Biochemist: The target is a DUF4375 domain-containing protein from Paenibacillaceae, with this sequence: MLQNRPLVTLEEMVTESELFQSVYPDLIGEMERIENARGKLNDFQLMLAVAHAKNGLGVLSYERRQIINAIFDSFINLYRKNGRMSAERWAKETFGCYIESELEDVSDVVVRIEELHHLIHDRETELLQMYRELYMLENYTQKDEPAPAVDSPSGEPNASNDGGRS

The starting design is an 80-residue minibinder: MDEIFEELFEAFKEYLKKKGINKEYVKKLKVKNKSDAFEVVSDLFFDFLEEKGIDPDDNIEDLLDLFNVFLDYFIKEFLK

This is the structural model for those sequences.
């Protein structure tokens, strides 16, 4: 069964991505407007562009506001530390934030969709491997405990080939 | 903070007069809403800080607060 870890559902993660996505073009547009007029952004100008984009979000619950603030803080930190391209790549890869010019070539979009299907499959496989390793390690620590009093699998014999599991 | 903010606020108002910013000028720029005002005030504020020799990266949070005060003033004065 799942390992007691339902902090945020996939649906909730998608919803917060939609919030950031909704104002991301405004953020990028304001950053570009300032850069075109004045050159490379300083930290104040970056923070002001972020403030401008946040005005587009309207009223949010406390919890949602904390999450979106953390997302913007991460963008700012990446921008300051690793530059504009790194922050934009992170936004694209983590939250699906694209600007219209990146979506104009439909064939590139189709190729990216196919690539994402493969990446998602690979990530699911990796996650399954991590759960299997975790389960095995937890069973090792339970084998050493003085009181293993349950019906659950108690060790290696269940894991080694007791019935033609694949 | 209060005394410095008041001095900068009055200086910004004089700066707007010096630059010829009035309701007619704002109308010519087609500034109709808060988002348009934000962009116009941002550019004016950047120039103002530069003229005053203020490095905005030294006091980012205070200057963001000041900017919001300037933005509210601009909206009330030129968009009402």
């Amino acid at each position: 069964m799942l390992q007691n870890r339902p902090l945020v559902t996939l649906e909730e993660m998608v919803t917060e991505s939609e919030l950031f996505q909704s104002v991301y073009p405004d953020l990028i547009g304001e950053m570009e407007r300032i850069e075109n007029a004045r050159g490379k952004l300083n930290d104040f100008q970056l923070m002001l562009a972020v403030a401008h984009a946040k005005n587009g979000l309207g009223v949010l619950s406390y919890e949602r506001r904390q999450i979106i603030n953390a997302i913007f803080d991460s963008f700012i930190n990446l921008y300051r530390k690793n530059g504009r391209m790194s922050a934009e790549r992170w936004a694209k890869e983590t939250f699906g934030c694209y600007i219209e010019s990146e979506l104009e070539d439909v064939s590139d979009v189709v190729v990216r969709i196919e690539e994402l299907h493969h990446l998602i499959h690979d990530r699911e496989t990796e996650l399954l491997q991590m759960y299997r390793e975790l389960y095995m390690l937890e069973n090792y620590t339970q084998k050493d405990e003085p009181a293993p009093a349950v019906d659950s699998p108690s060790g290696e014999p269940n894991a080694s080939n007791d019935g033609g599991r694949s | 903070m209060d005394e410095i903010f008041e001095e900068l606020f009055e200086a910004f108002k004089e700066y707007l007069k010096k630059k010829g910013i009035n309701k007619e000028y704002v109308k010519k720029l087609k500034v109709k809403n808060k988002s348009d005002a934000f962009e116009v005030v941002s550019d004016l504020f950047f120039d103002f800080l530069e003229e005053k020799g203020i490095d905005p990266d030294d006091n980012i949070e205070d200057l963001l607060d000041l900017f919001n005060v300037f933005l509210d003033y601009f909206i009330k004065e030129f968009l009402k």

Structural biologist: All the structures and effects we discuss come from comparing computed models, and none from measurement.

Biochemist: What does F46L do to the binder?

Structural biologist: It is predicted to stabilize the complex. Phe46, on the binder's third helix, lies against target Ile34, Arg38, Phe44, Gln45 and Leu48. Leucine keeps all of these but Ile34, so a smaller hydrophobic side chain may simply fit better. Elsewhere, binder Lys34 gains a hydrogen bond to target Asn55, while binder Phe38 loses touch with target Leu48. This mutant becomes the parent sequence.

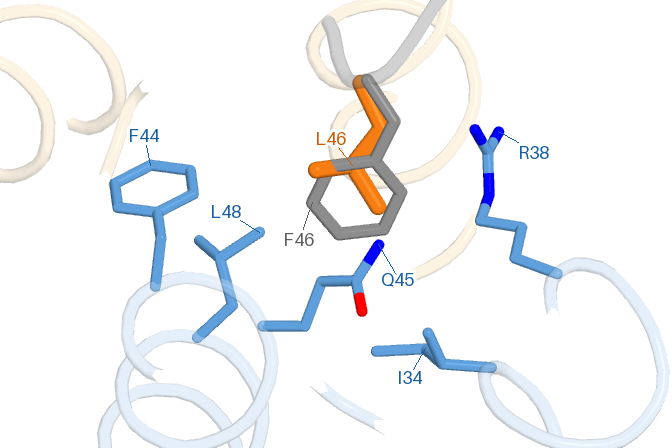
F46L beside target Ile34, Arg38, Phe44, Gln45 and Leu48, with the old side chain in gray, the new one in orange and target residues in blue. Each close-up shows one of several predicted models, with close polar atoms joined by dashes; a bond that most other predictions lack is treated as absent in the text.

Biochemist: How about S42N, on the same helix?

Structural biologist: The predicted effect is strongly negative. Binder Ser42 only grazes target Glu30, Arg33 and Leu48. Asparagine hydrogen-bonds to Glu30 and rests against Leu48, but that bond may not repay the cost of burying a polar amide beside a leucine. The parent sequence stays.

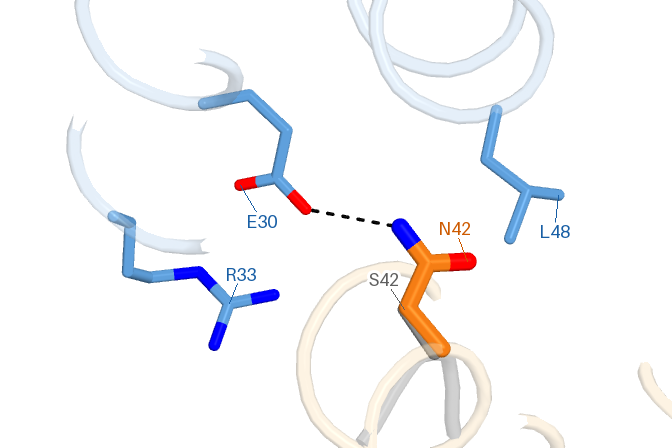
S42N with target Glu30, Arg33 and Leu48.

Biochemist: And D43H+F67Y?

Structural biologist: That pair is predicted to destabilize the complex greatly. Binder Asp43 forms a salt bridge with target Arg33, which histidine trades for contact with target Ile34. On the binder's fourth helix, Tyr67 meets target Leu48 as phenylalanine did. A hydrogen bond from binder Ser35 to target His52 also disappears. The lost charge pair is a plausible cause, though the two mutations cannot be separated here.

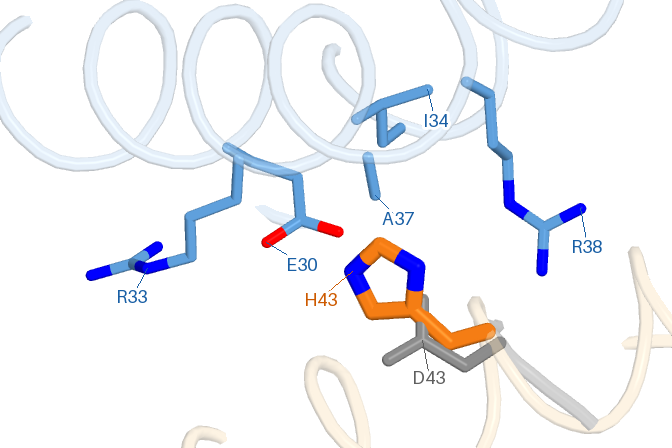
D43H with target Glu30, Arg33, Ile34, Ala37 and Arg38.

Biochemist: What happens with D43E?

Structural biologist: Its predicted effect is negative. The longer glutamate keeps the salt bridge to target Arg33 and adds one to target Arg38, while binder Ser42 gains a hydrogen bond to Arg33. These contacts look favorable and do not explain the result. The binder keeps Asp43.

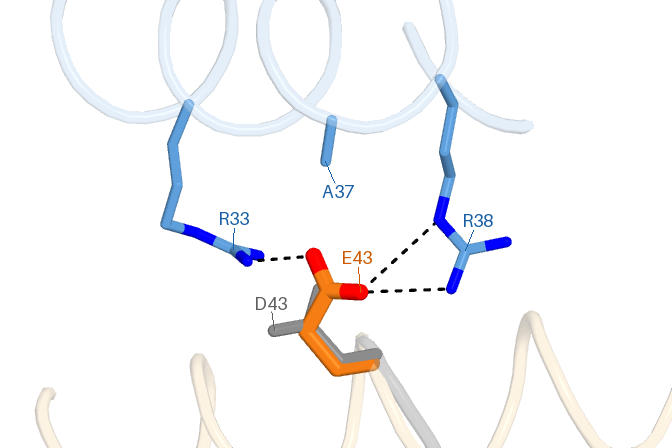
D43E near target Arg33, Ala37 and Arg38.

Biochemist: How does D57L+I60V fare?

Structural biologist: It has a large negative predicted effect. Asp57, in a binder loop, hydrogen-bonds to the backbone of target Asp43 and Phe44, despite the nearby like charge. Leucine touches both residues, but its side chain cannot make those bonds. On the fourth helix, shortening binder Ile60 to valine keeps contact with target Met47 but gives up target Asp43. Either loss could matter, and neither mutation is kept.

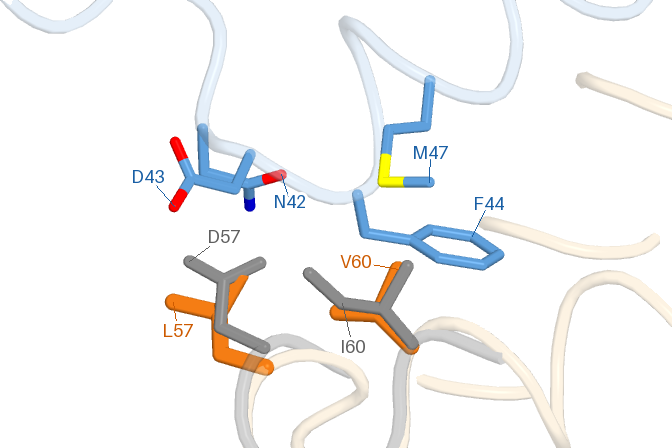
D57L+I60V with target Asn42, Asp43, Phe44 and Met47.

Biochemist: What about E39W?

Structural biologist: This mutant is predicted to destabilize the complex. Binder Glu39, on the third helix, sits near the like-charged target Glu30 and has a backbone hydrogen bond with target Arg33. Tryptophan spreads across target Glu30, Arg33 and His52, but that bond is gone. Perhaps an acid beside Arg33 is worth more than relief from the repulsion.

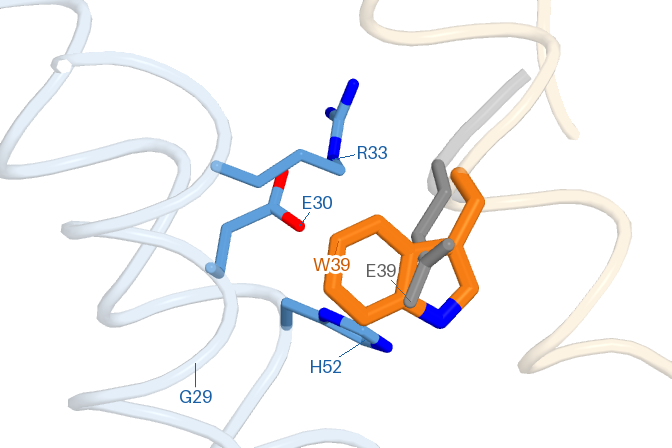
E39W among target Gly29, Glu30, Arg33 and His52.

Biochemist: And L64M, on the fourth helix?

Structural biologist: The predicted effect is about neutral. Methionine covers the same target residues as leucine, namely Phe44, Met47 and Leu48, suggesting that this patch accepts either of these similarly sized hydrophobic side chains. The parent sequence retains Leu64.

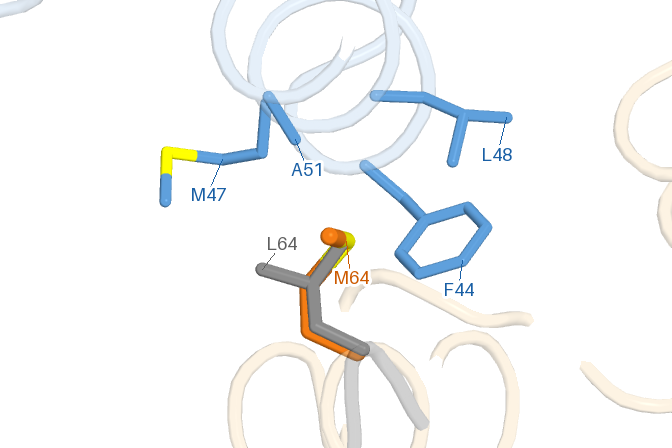
L64M with target Phe44, Met47, Leu48 and Ala51.

Biochemist: What comes of F38L+S42D?

Structural biologist: It is predicted to destabilize the complex severely. In the parent sequence, Phe38 rests on target Ala51 and His52, and Ser42 lies near target Glu30 and Leu48. The mutant cannot be placed reliably, so its contacts are unknown. Removing the aromatic ring could hurt, as could putting a negative charge between a glutamate and a leucine.

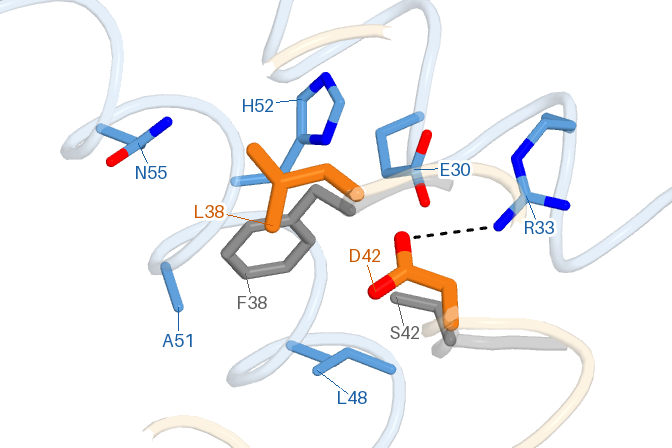
F38L+S42D with target Glu30, Arg33, Leu48, Ala51, His52 and Asn55.

Biochemist: What about K34Y+S42I?

Structural biologist: The predicted effect is positive. On the binder's third helix, Tyr34 stays against target Asn55, though without lysine's hydrogen bond. Ile42 settles onto target Leu48, which serine hardly reached, and binder Glu39 gains contact with target Glu30 and His52. A nonpolar partner for Leu48 would fit the poor showing of the asparagine and aspartate mutants, but neither mutation is tested alone. Both join F46L in the parent sequence.

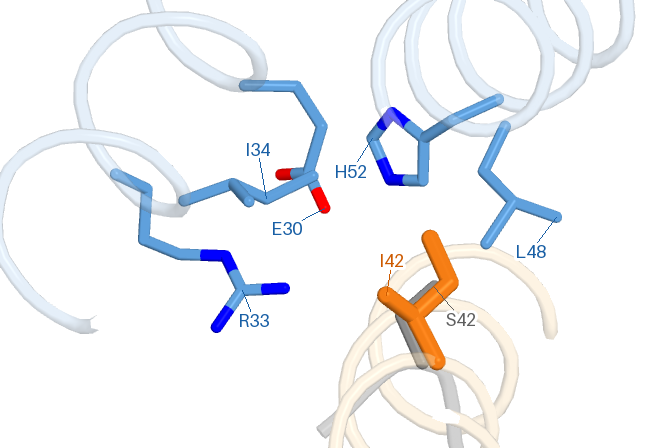
S42I with target Glu30, Arg33, Ile34, Leu48 and His52.

Biochemist: How does E50I compare?

Structural biologist: Predicted stability is essentially unchanged. Binder Glu50, on the third helix, forms a salt bridge with target Arg38 in the starting design, but only brushes it in the current parent sequence. Isoleucine does the same, so there seems little to lose or gain. Glu50 stays.

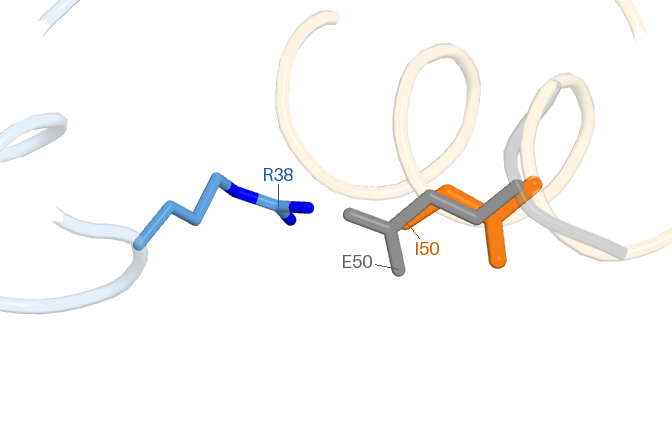
E50I beside target Arg38.

Biochemist: And L46F, which restores the starting residue?

Structural biologist: The predicted effect is strongly negative. Binder Leu46 nestles among target Arg38, Phe44, Gln45 and Leu48, whereas the phenylalanine mutant has no dependable docked arrangement. The starting design accommodated this ring, so context appears to matter. Binder Ile42, one helical turn away, may now leave it less room. Leu46 is retained.

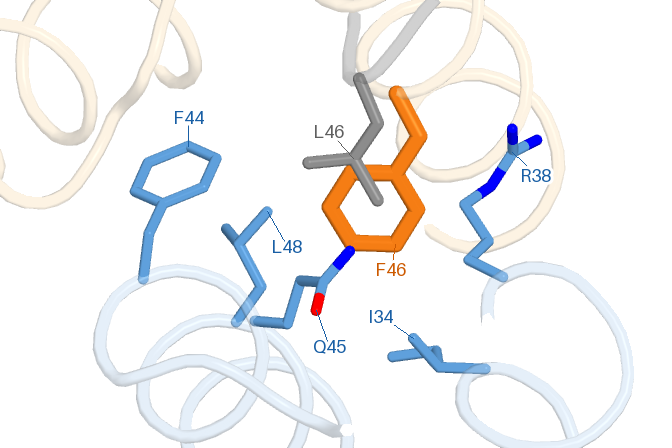
L46F with target Ile34, Arg38, Phe44, Gln45 and Leu48.

Biochemist: What does L29E+L63H do?

Structural biologist: Together they are predicted to destabilize the complex. Binder position 29, on the second helix, makes no consistent target contact with either side chain. His63, on the fourth, still meets target Phe44, but is a more polar partner for that ring than leucine. That may be the cost, or Glu29 may disturb the binder's own fold.

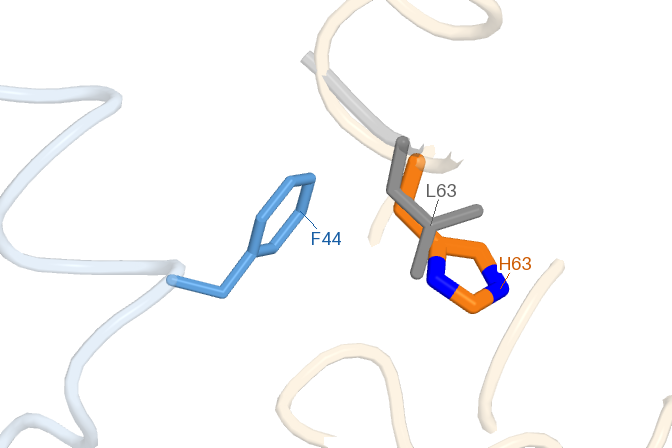
L63H beside target Phe44.

Biochemist: How about D43Q?

Structural biologist: Here the predicted effect is negative. Glutamine hydrogen-bonds to target Arg38 but gives up the salt bridge with target Arg33. Farther away, binder Asp57 loses its contact with target Asn42 and its bond to the backbone of target Asp43. Since glutamate also fell short, binder position 43 seems to favor both the charge and the short reach of aspartate.

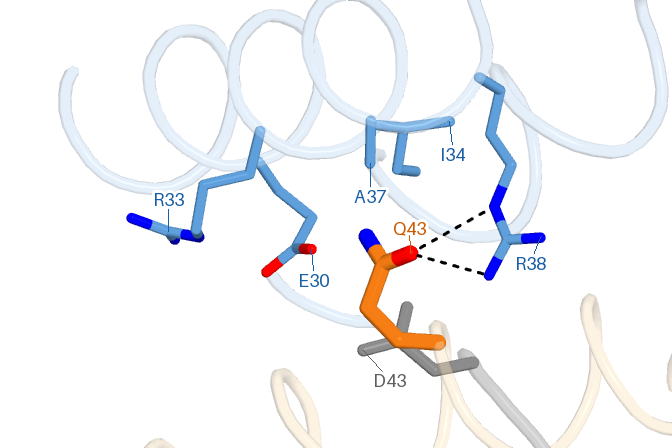
D43Q with target Glu30, Arg33, Ile34, Ala37 and Arg38.

Biochemist: And Y34F+D57Y?

Structural biologist: This mutant is predicted to destabilize the complex greatly, and it yields no trustworthy binding geometry. Binder Tyr34, next to target Asn55, loses only a hydroxyl. Replacing binder Asp57 removes the carboxylate that holds the backbone of target Asp43 and Phe44. I suspect that change more, given the earlier Leu57 mutant, but both cases include a second mutation.

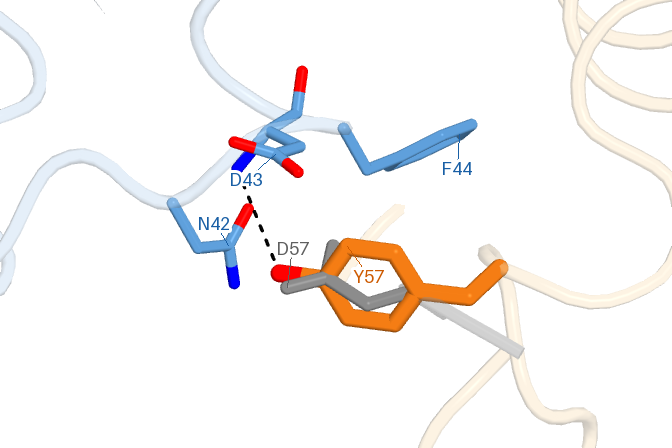
D57Y with target Asn42, Asp43 and Phe44.

Biochemist: What happens with L46E+L64E?

Structural biologist: The predicted effect is large and negative. Both binder leucines lie against target Phe44 and Leu48, and Leu64 also reaches target Met47. The mutant's placement is too uncertain to read contacts from, but burying two carboxylates on this hydrophobic surface would probably be costly. The parent sequence stands.

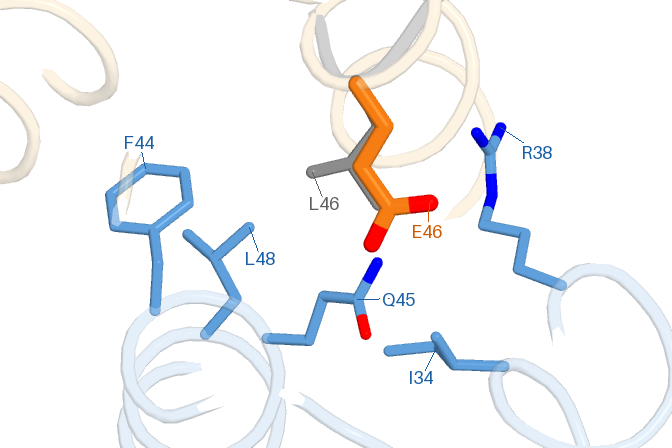
L46E, overlaid on the pose of the parent sequence, with target Ile34, Arg38, Phe44, Gln45 and Leu48.

Biochemist: Which design is best overall?

Structural biologist: The one carrying K34Y+S42I+F46L. Its interface is modelled with confidence, and its complex is predicted to be far more stable than that of the starting design.

Its sequence is: MDEIFEELFEAFKEYLKKKGINKEYVKKLKVKNYSDAFEVVIDLFLDFLEEKGIDPDDNIEDLLDLFNVFLDYFIKEFLK

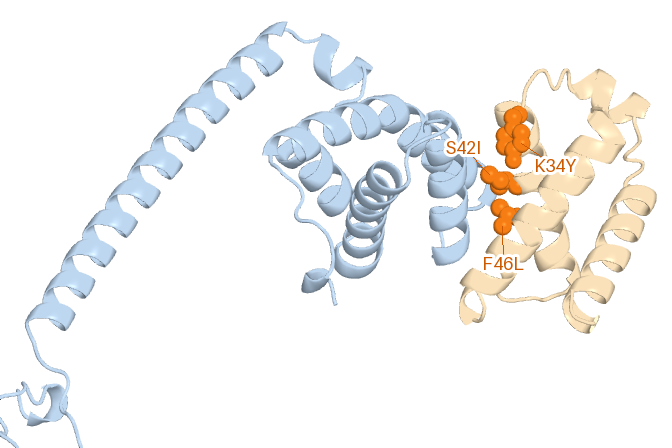
The whole final complex, with the target in pale blue, the binder in pale orange and the side chains changed by K34Y+S42I+F46L as orange spheres.

Biochemist: So what does this target want from a binder?

Structural biologist: The predictions favor a hydrophobic face over target Phe44, Met47 and Leu48, supplied by binder Ile42, Phe45, Leu46, Leu49, Pro56, Ile60, Leu63, Leu64 and Phe67. Fit seems to count for more than bulk, since leucine beats phenylalanine at 46, while methionine is tolerated at 64. Alongside, binder Phe38 covers target Ala51 and His52, and Tyr34, favored together with Ile42, meets target Asn55.

Around that face, they favor well-placed acids: binder Glu39 and Asp43 for target Arg33, Asp47 for target Arg38, and Asp57 for the target backbone at Asp43 and Phe44. They argue against asparagine at binder position 42, tryptophan at 39, and even conservative replacements at 43. On the evidence of paired mutations, they also discourage replacing Asp57 or putting charged or polar groups into the hydrophobic face. An extra hydrogen bond or salt bridge is not enough to justify a mutation, because several mutants gain one and still lose predicted stability.